# Editing a nanobody against an IclR family regulator

The target is an IclR family transcriptional regulator from Loigolactobacillus bifermentans, possibly a single domain of it: MLTMPNTLVKGLQILDWLQQRPSATLTEISTALHYNKTTTYRLLDTLIGLNKVQKNQRQYAVVRLDLPQLNWLAVTVTQQLVQQFHVTAYVGVRQQANVVITQVIPTASDPMAYRKLGKTVPFYESALGKAIVANLPAPDQALCLQQLHPTARTKFTLNDRQALIQNLALINAQGYALDDEESTLGLRCLAVPLQLPAQVQAALAISGNFNQLPRRQFKQLAQALQACRDTLAVQWG

The starting binder is a nanobody (VHH) of 114 residues: QVQLVETGGGLVQPGGSLRLSCTASGFTFDDGFMTWYRQAPGKQRELVAVINAKDNKPNYTDSVRGRFTISRDNTKNMVYLQMNSLKPEDTAVYYCNVFLNGSWGQGTQVTVSS

Co-folded model of the target and the binder:
């Protein structure tokens, strides 16, 4: 027997209604959906905590990521990463507990990397996904962690809940994520979350083999990624 | 090797102005970005302003937009930060840098105090 939770339906209807407009006040939402203001306020507060809605003064809006603008701006920094460090660069965007690769700038030695464009991977299998999830609010992290799958891509994949929680804490503390053969043997990736006006929904990464990403250069490469992140945040605003 | 020298800092009252200068050597500024960062005591270094080498288009963080102006002089290989309407919150060591360069200069101290 399927039961439909009334609170969930109301929350989804608020999201659907808000998606049709740039923003709205509590009163406008309450009136349009015929929910009392107390219920509407509590549902909006929950949606803000889940990073589905943002509030600016008295206006509520759906959290949106403008993918064309992101990809257009990101090329200004991803090309320079590839040129300077001879690594492949990526932009990825969160899709629930997964990440979708939305930009690839291949290094000359790996021109086929562009075939990764449009691929979706679980967050725990990639530096991109781990960077995003490590920097989400705690309720959002918990939702992503609930979607772990027991199988692993390699013997190094962090698909164990406790190991992944420890790794996400490290990523948050050090400011970058590492995929050390966790998705593909012989491949390393470094990623940083992108800081956009409302919430982290995207990440920037580089990849390469052990010669392209030696451990002694991780701090330098992470600082380069962080400089790109900071530059994009300034350009976005 | 890129070498960066920041000058022009000092003590100023709230509402005052300062102009910082950055001499960069060991590179040719014709692509990428030049940046200004600042670091307040006990805080992480943060980006303040950026200027694109190709078109001289500047951008700023919200905290300084409208008050600070980044500019450059390619003939002298210099970058400037004009800081107006200074606030106590602007107190920090200011650093310039070339995009993706991993080394920093000594910086220049800006103190905004009554």
């Amino acid at each position: 027997m399927l039961t439909m939770p009334n609170t969930l339906v109301k929350g989804l209807q608020i999201l659907d209604w808000l998606q049709q407009r740039p923003s709205a006040t509590l009163t406008e939402i309450s009136t349009a959906l015929h929910y009392n203001k107390t219920t509407t306020y509590r549902l909006l507060d929950t949606l803000i905590g889940l990073n589905k809605v943002q509030k600016n003064q008295r206006q509520y809006a759906v959290v949106r990521l403008d993918l064309p603008q992101l990809n257009w701006l990101a090329v200004t920094v991803t090309q320079q990463l590839v040129q300077q460090f001879h690594v492949t660069a990526y932009v990825g965007v969160r899709q629930q507990a997964n990440v979708v690769i939305t930009q690839v700038i291949p290094t000359a030695s790996d021109p086929m990397a562009y075939r990764k464009l449009g691929k979706t991977v679980p967050f725990y299998e990639s530096a991109l996904g781990k960077a995003i999830v490590a920097n989400l609010p705690a309720p959002d992290q918990a939702l992503c962690l609930q979607q772990l799958h027991p199988t692993a891509r390699t013997k190094f994949t962090l698909n164990d809940r406790q190991a992944l929680i420890q790794n996400l804490a490290l990523i948050n503390a050090q400011g970058y994520a590492l995929d050390d053969e966790e998705s593909t043997l012989g491949l390393r990736c470094l990623a940083v979350p992108l800081q956009l006006p409302a919430q982290v929904q995207a990440a920037l990464a580089i990849s390469g083999n052990f010669n392209q990403l030696p451990r002694r250069q991780f701090k330098q490469l992470a600082q380069a990624l962080q400089a790109c992140r900071d530059t994009l945040a300034v350009q976005w605003g | 090797q890129v070498q960066l020298v920041e000058t022009g800092g000092g003590l100023v009252q709230p509402g005052g102005s300062l102009r910082l200068s950055c001499t960069a050597s060991g590179f040719t500024f014709d692509d990428g970005f030049m940046t200004w960062y600042r670091q307040a005591p006990g805080k992480q270094r943060e980006l303040v302003a950026v200027i694109n080498a190709k078109d001289n288009k500047p951008n700023y963080t919200d905290s300084v937009r409208g008050r600070f102006t980044i500019s450059r002089d390619n003939t002298k290989n210099m970058v400037y930060l004009q800081m107006n309407s200074l606030k106590p919150e602007d107190t920090a060591v200011y650093y310039c840098n070339v995009f993706l360069n991993g080394s920093w200069g000594q910086g220049t101290q800006v103190t905004v105090s009554s």

The site is largely helical, spanning target residues Thr76 to Phe85 and Gln220 to Gly237. Numbering is sequential along each chain, with no antibody scheme applied. Every structure and outcome here is computed, and none is measured.

## p.Phe33Gln + p.Leu100Phe

This variant puts a polar amide in CDR1 and an aromatic ring in CDR3. The starting binder has no reliable pose, so the old residues have no assignable contacts. Should these edits be made, recognition of the target is predicted to deteriorate. The pose remains uncertain, and neither edit can be blamed individually.

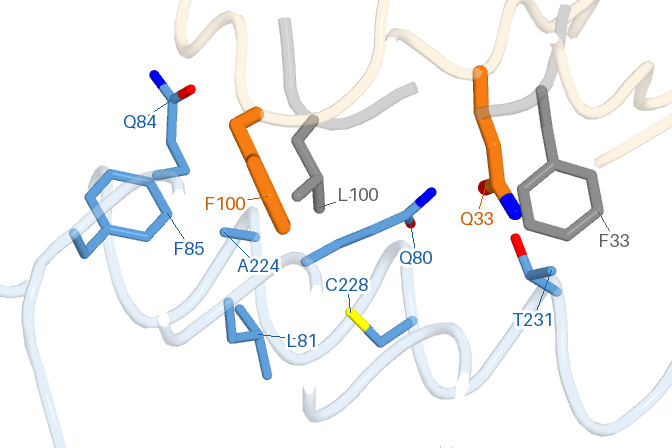
The p.Phe33Gln + p.Leu100Phe variant near target Gln80, Phe85 and Thr231, with old side chains gray, new ones orange and target residues blue. Throughout, dashed lines are the polar contacts of just the one model drawn; the discussion ignores those that don't recur across predictions.

## p.Gly32Gln + p.Phe99Tyr

Again from the start, CDR1 gains a side chain at a glycine, and a CDR3 ring gains a hydroxyl. Carrying both, the binder is expected to bind worse. No dependable pose emerges to explain why.

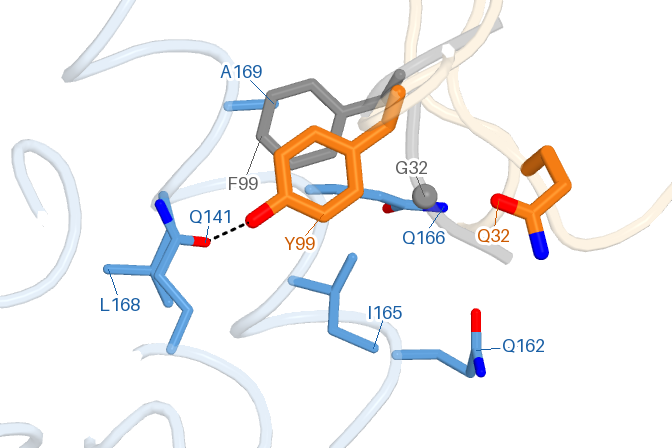
The p.Gly32Gln + p.Phe99Tyr variant near target Gln162, Ile165 and Leu168, with the old binder superimposed on the new pose.

## p.Phe99Leu

Phe99, whose partners are still unknown, becomes a smaller aliphatic residue. The model estimates that binding barely changes. With the binder still unplaced, this says little about the value of the ring.

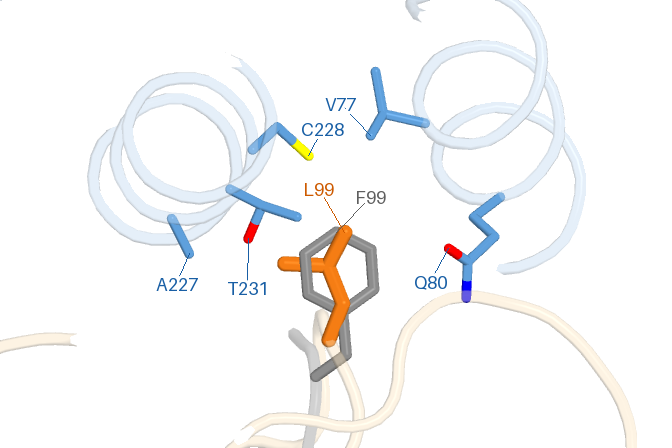
The p.Phe99Leu edit near target Val77, Ala227 and Cys228.

## p.Phe99Lys + p.Leu100Val

These edits add a positive charge to the starting CDR3 and shorten the neighboring side chain. Predicted binding goes down. Lost hydrophobic surface could be responsible, but the pose is too uncertain to tell.

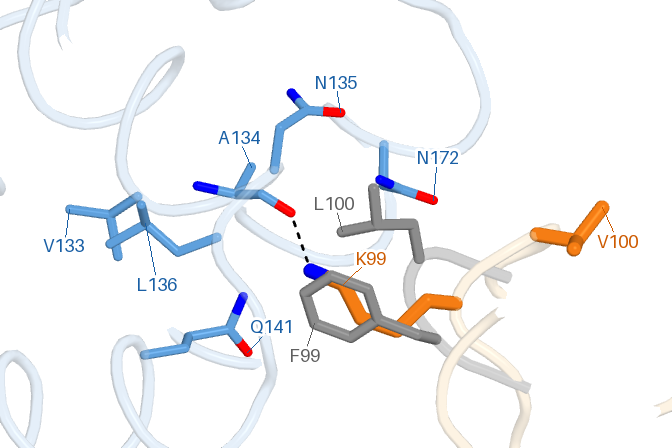
The p.Phe99Lys + p.Leu100Val variant near target Val133, Leu136 and Gln141, with the old binder superimposed on the new pose.

## p.Met34Leu + p.Lys54Arg

Both edits are conservative, one in CDR1 and one in CDR2, and neither old residue has known partners. With them, recognition is expected to weaken. There is no trustworthy interface to interpret, and the starting sequence remains the best design so far.

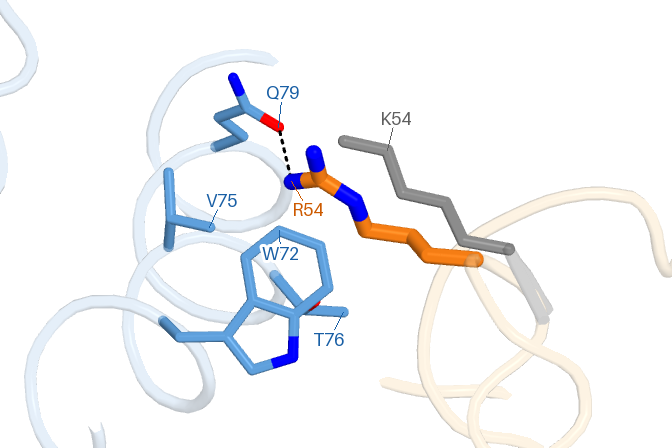
The p.Lys54Arg edit near target Trp72, Val75 and Thr76, with the old binder superimposed on the new pose.

## p.Asp31Thr

Asp31 in CDR1, likewise without assignable contacts, becomes a small neutral residue. The resulting binder is predicted to bind better, and the edit is carried forward. A credible pose now appears, in which Thr31 just grazes target Gln80. So light a contact hardly explains the gain, though removing the charge may let the loop settle against the target.

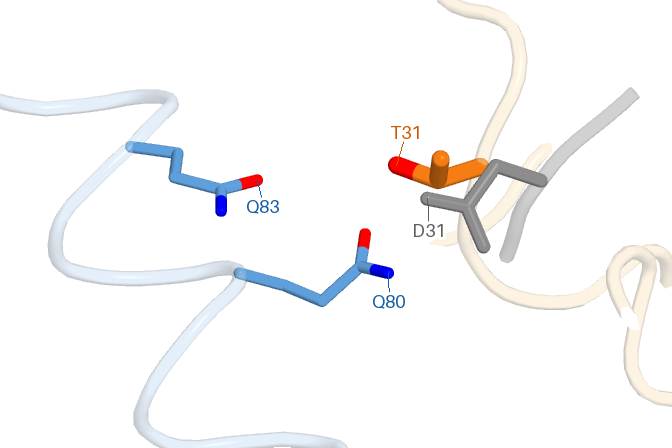
The p.Asp31Thr edit near target Gln80 and Gln83.

## p.Phe33Leu

In the best design so far, Phe33 rests against target Thr76, Thr231 and Gln235. The model estimates that leucine here diminishes binding sharply. The pose becomes unreliable, suggesting that this version of the binder depends on the ring to bridge the two helical stretches.

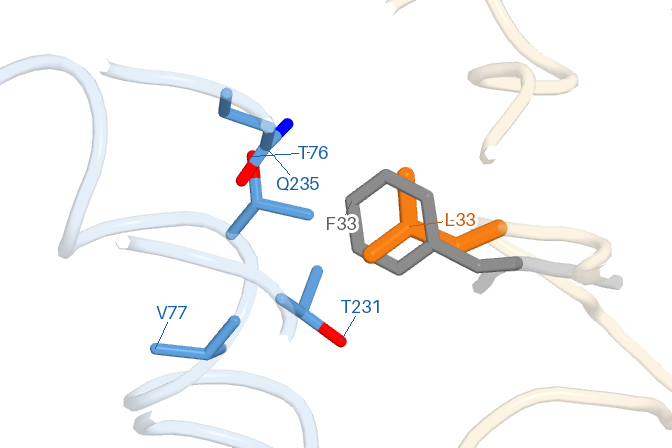
The p.Phe33Leu edit near target Thr76, Thr231 and Gln235.

## p.Phe99Asn

Binder Phe99 lies against target Val77, Gln80, Ala227, Cys228 and Thr231. With asparagine in its place, predicted binding falls steeply. The defined pose is lost, probably because a short polar amide covers this largely nonpolar patch poorly and is costly to bury.

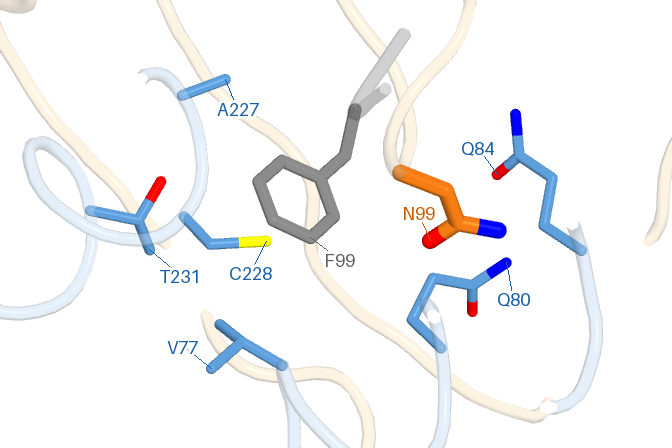
The p.Phe99Asn edit near target Val77, Ala227 and Cys228.

## p.Asp55Thr

Asp55 in CDR2 makes no lasting contact with the target. Should it become threonine, recognition is predicted to improve, and the edit joins p.Asp31Thr in the best design so far. Thr55 has no stable partner either, so contacts do not explain the gain. An effect on loop shape or overall charge is possible.

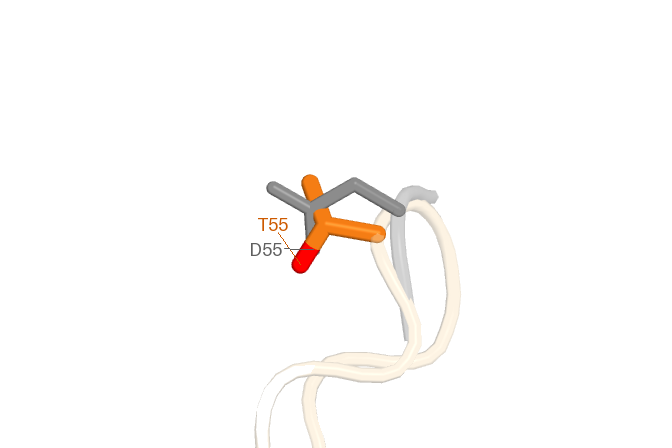
The p.Asp55Thr edit, with no target residue close enough to draw.

## p.Thr31Arg

Thr31, which only brushes target Gln80, gives way to a long, positively charged residue. Carrying arginine, the binder is expected to bind far worse than the best design so far. It can no longer be placed reliably. Since threonine outperforms both aspartate and arginine, the position appears to prefer a small, uncharged side chain.

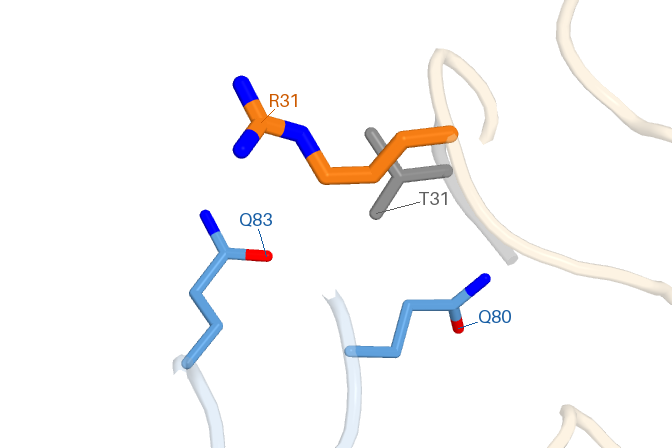
The p.Thr31Arg edit near target Gln80 and Gln83.

## p.Lys54Ala

Lys54 in CDR2 has no persistent target partner. The model estimates that trimming it to alanine reduces binding, so lysine stays. Ala54 also lacks stable contacts, leaving the loss unexplained. Charge alone may not be the answer, since arginine also fared worse, albeit alongside another edit.

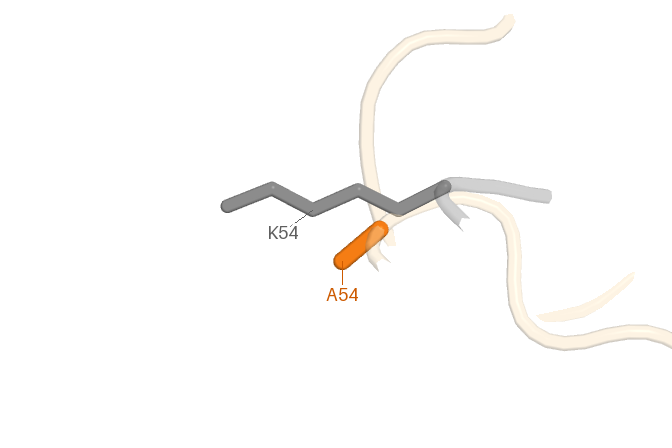
The p.Lys54Ala edit, with no target residue near enough to show.

## p.Phe99Leu + p.Gly102Leu

In the best design so far, Phe99 touches target Val77, Gln80, Ala227 and Cys228, while Gly102 has no regular partner. With leucine at both positions, predicted binding goes up, and both edits are retained.

Leu99 keeps to Ala227 and Cys228, Leu102 reaches target Gln220, and the unedited binder Leu100 now meets target Phe85. CDR3 may thus spread its hydrophobic contact more effectively across the helices. Alone, p.Phe99Leu made little difference, but that was in the unplaced starting binder, so the credit here belongs to the pair.

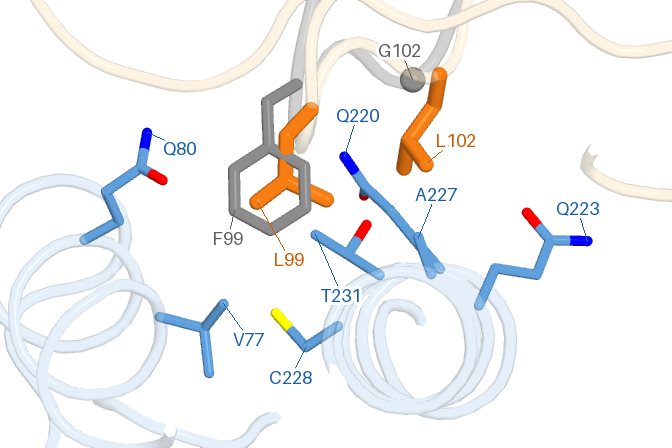
The p.Phe99Leu + p.Gly102Leu variant near target Gln220, Ala227 and Cys228.

## p.Phe33Met + p.Asn59His

Binder Phe33 contacts target Thr76, Thr231 and Gln235, and Asn59 in CDR2 lies against Val234 and Gln235. With methionine and histidine in their places, recognition is expected to continue about as before, and the pair is not adopted.

His59 keeps the same partners, while Met33 gives up Thr231. Binder Leu47 and Val50 both pick up Thr231, although Val50 loses Val234. These exchanges may roughly cancel.

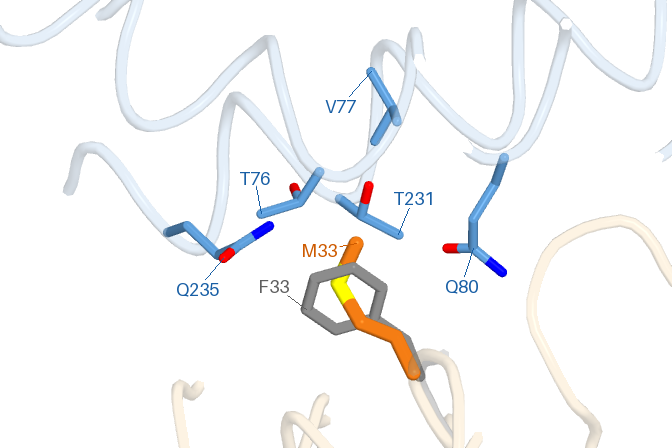
The p.Phe33Met edit near target Thr76, Thr231 and Gln235.

## p.Phe33Leu + p.Pro58Gly

Phe33 again starts against target Thr76, Thr231 and Gln235, while Pro58 in CDR2 has no sustained contact. Carrying both edits, the binder is predicted to bind better than the best design so far, and both are kept.

Leu33 holds Thr76 and Gln235, and Gly58 has no steady partner. Framework Leu47 gains target Thr231, and binder Asn59 forms a hydrogen bond to the backbone of Gln235. The flexibility of glycine may help Asn59 reach that position, but neither edit is isolated here. The earlier collapse with p.Phe33Leu came before the edits at 55, 58, 99 and 102, so tolerance of leucine seems to depend on its surroundings.

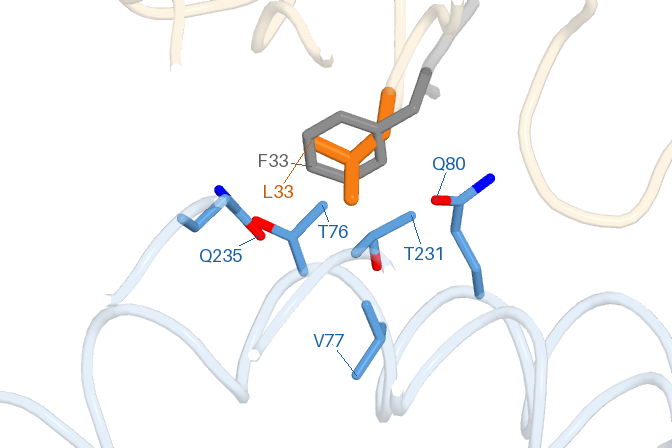
The p.Phe33Leu edit near target Thr76, Thr231 and Gln235.

## The resulting design

The best design overall carries p.Asp31Thr + p.Phe33Leu + p.Asp55Thr + p.Pro58Gly + p.Phe99Leu + p.Gly102Leu: QVQLVETGGGLVQPGGSLRLSCTASGFTFDTGLMTWYRQAPGKQRELVAVINAKTNKGNYTDSVRGRFTISRDNTKNMVYLQMNSLKPEDTAVYYCNVLLNLSWGQGTQVTVSS

It is predicted to bind far better than the start, and its interface is modelled with confidence.

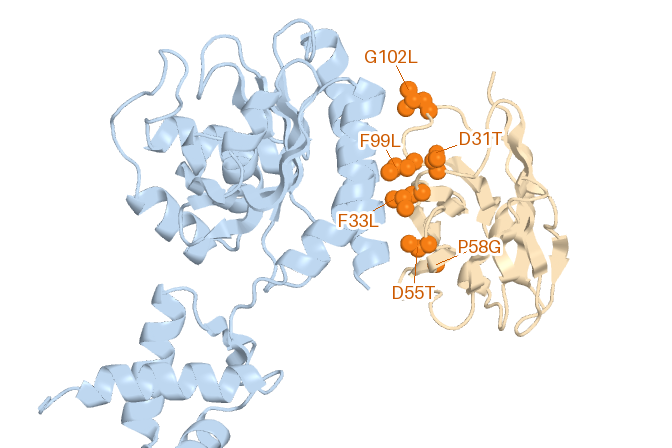
The whole complex, with the target pale blue, the binder pale orange and side chains that differ from the start as orange spheres.

## What the target wants from a binder

The predictions favor hydrophobic side chains laid across the target's helices. In CDR3, Leu99 covers target Val77, Ala227 and Cys228, and Leu102 meets Gln220. Between them, Leu100 contacts Gln80, Leu81, Gln84, Phe85 and Ala224, and its backbone hydrogen-bonds to Gln84.

Elsewhere on the binder, Leu33 rests on target Thr76 and Gln235, while Leu47 and Val50 cover Thr231 and Val234, with Leu47 also reaching Asp230. Asn59 lies against Val234 and Gln235 and supplies a polar anchor to the latter's backbone. Threonine is favored at binder positions 31 and 55, lysine at 54, and glycine at 58 when paired with Leu33.

The predictions argue against a charged residue at 31, a small polar one at 99 and alanine at 54. They also caution against shrinking Phe33 unless the rest of the interface can compensate.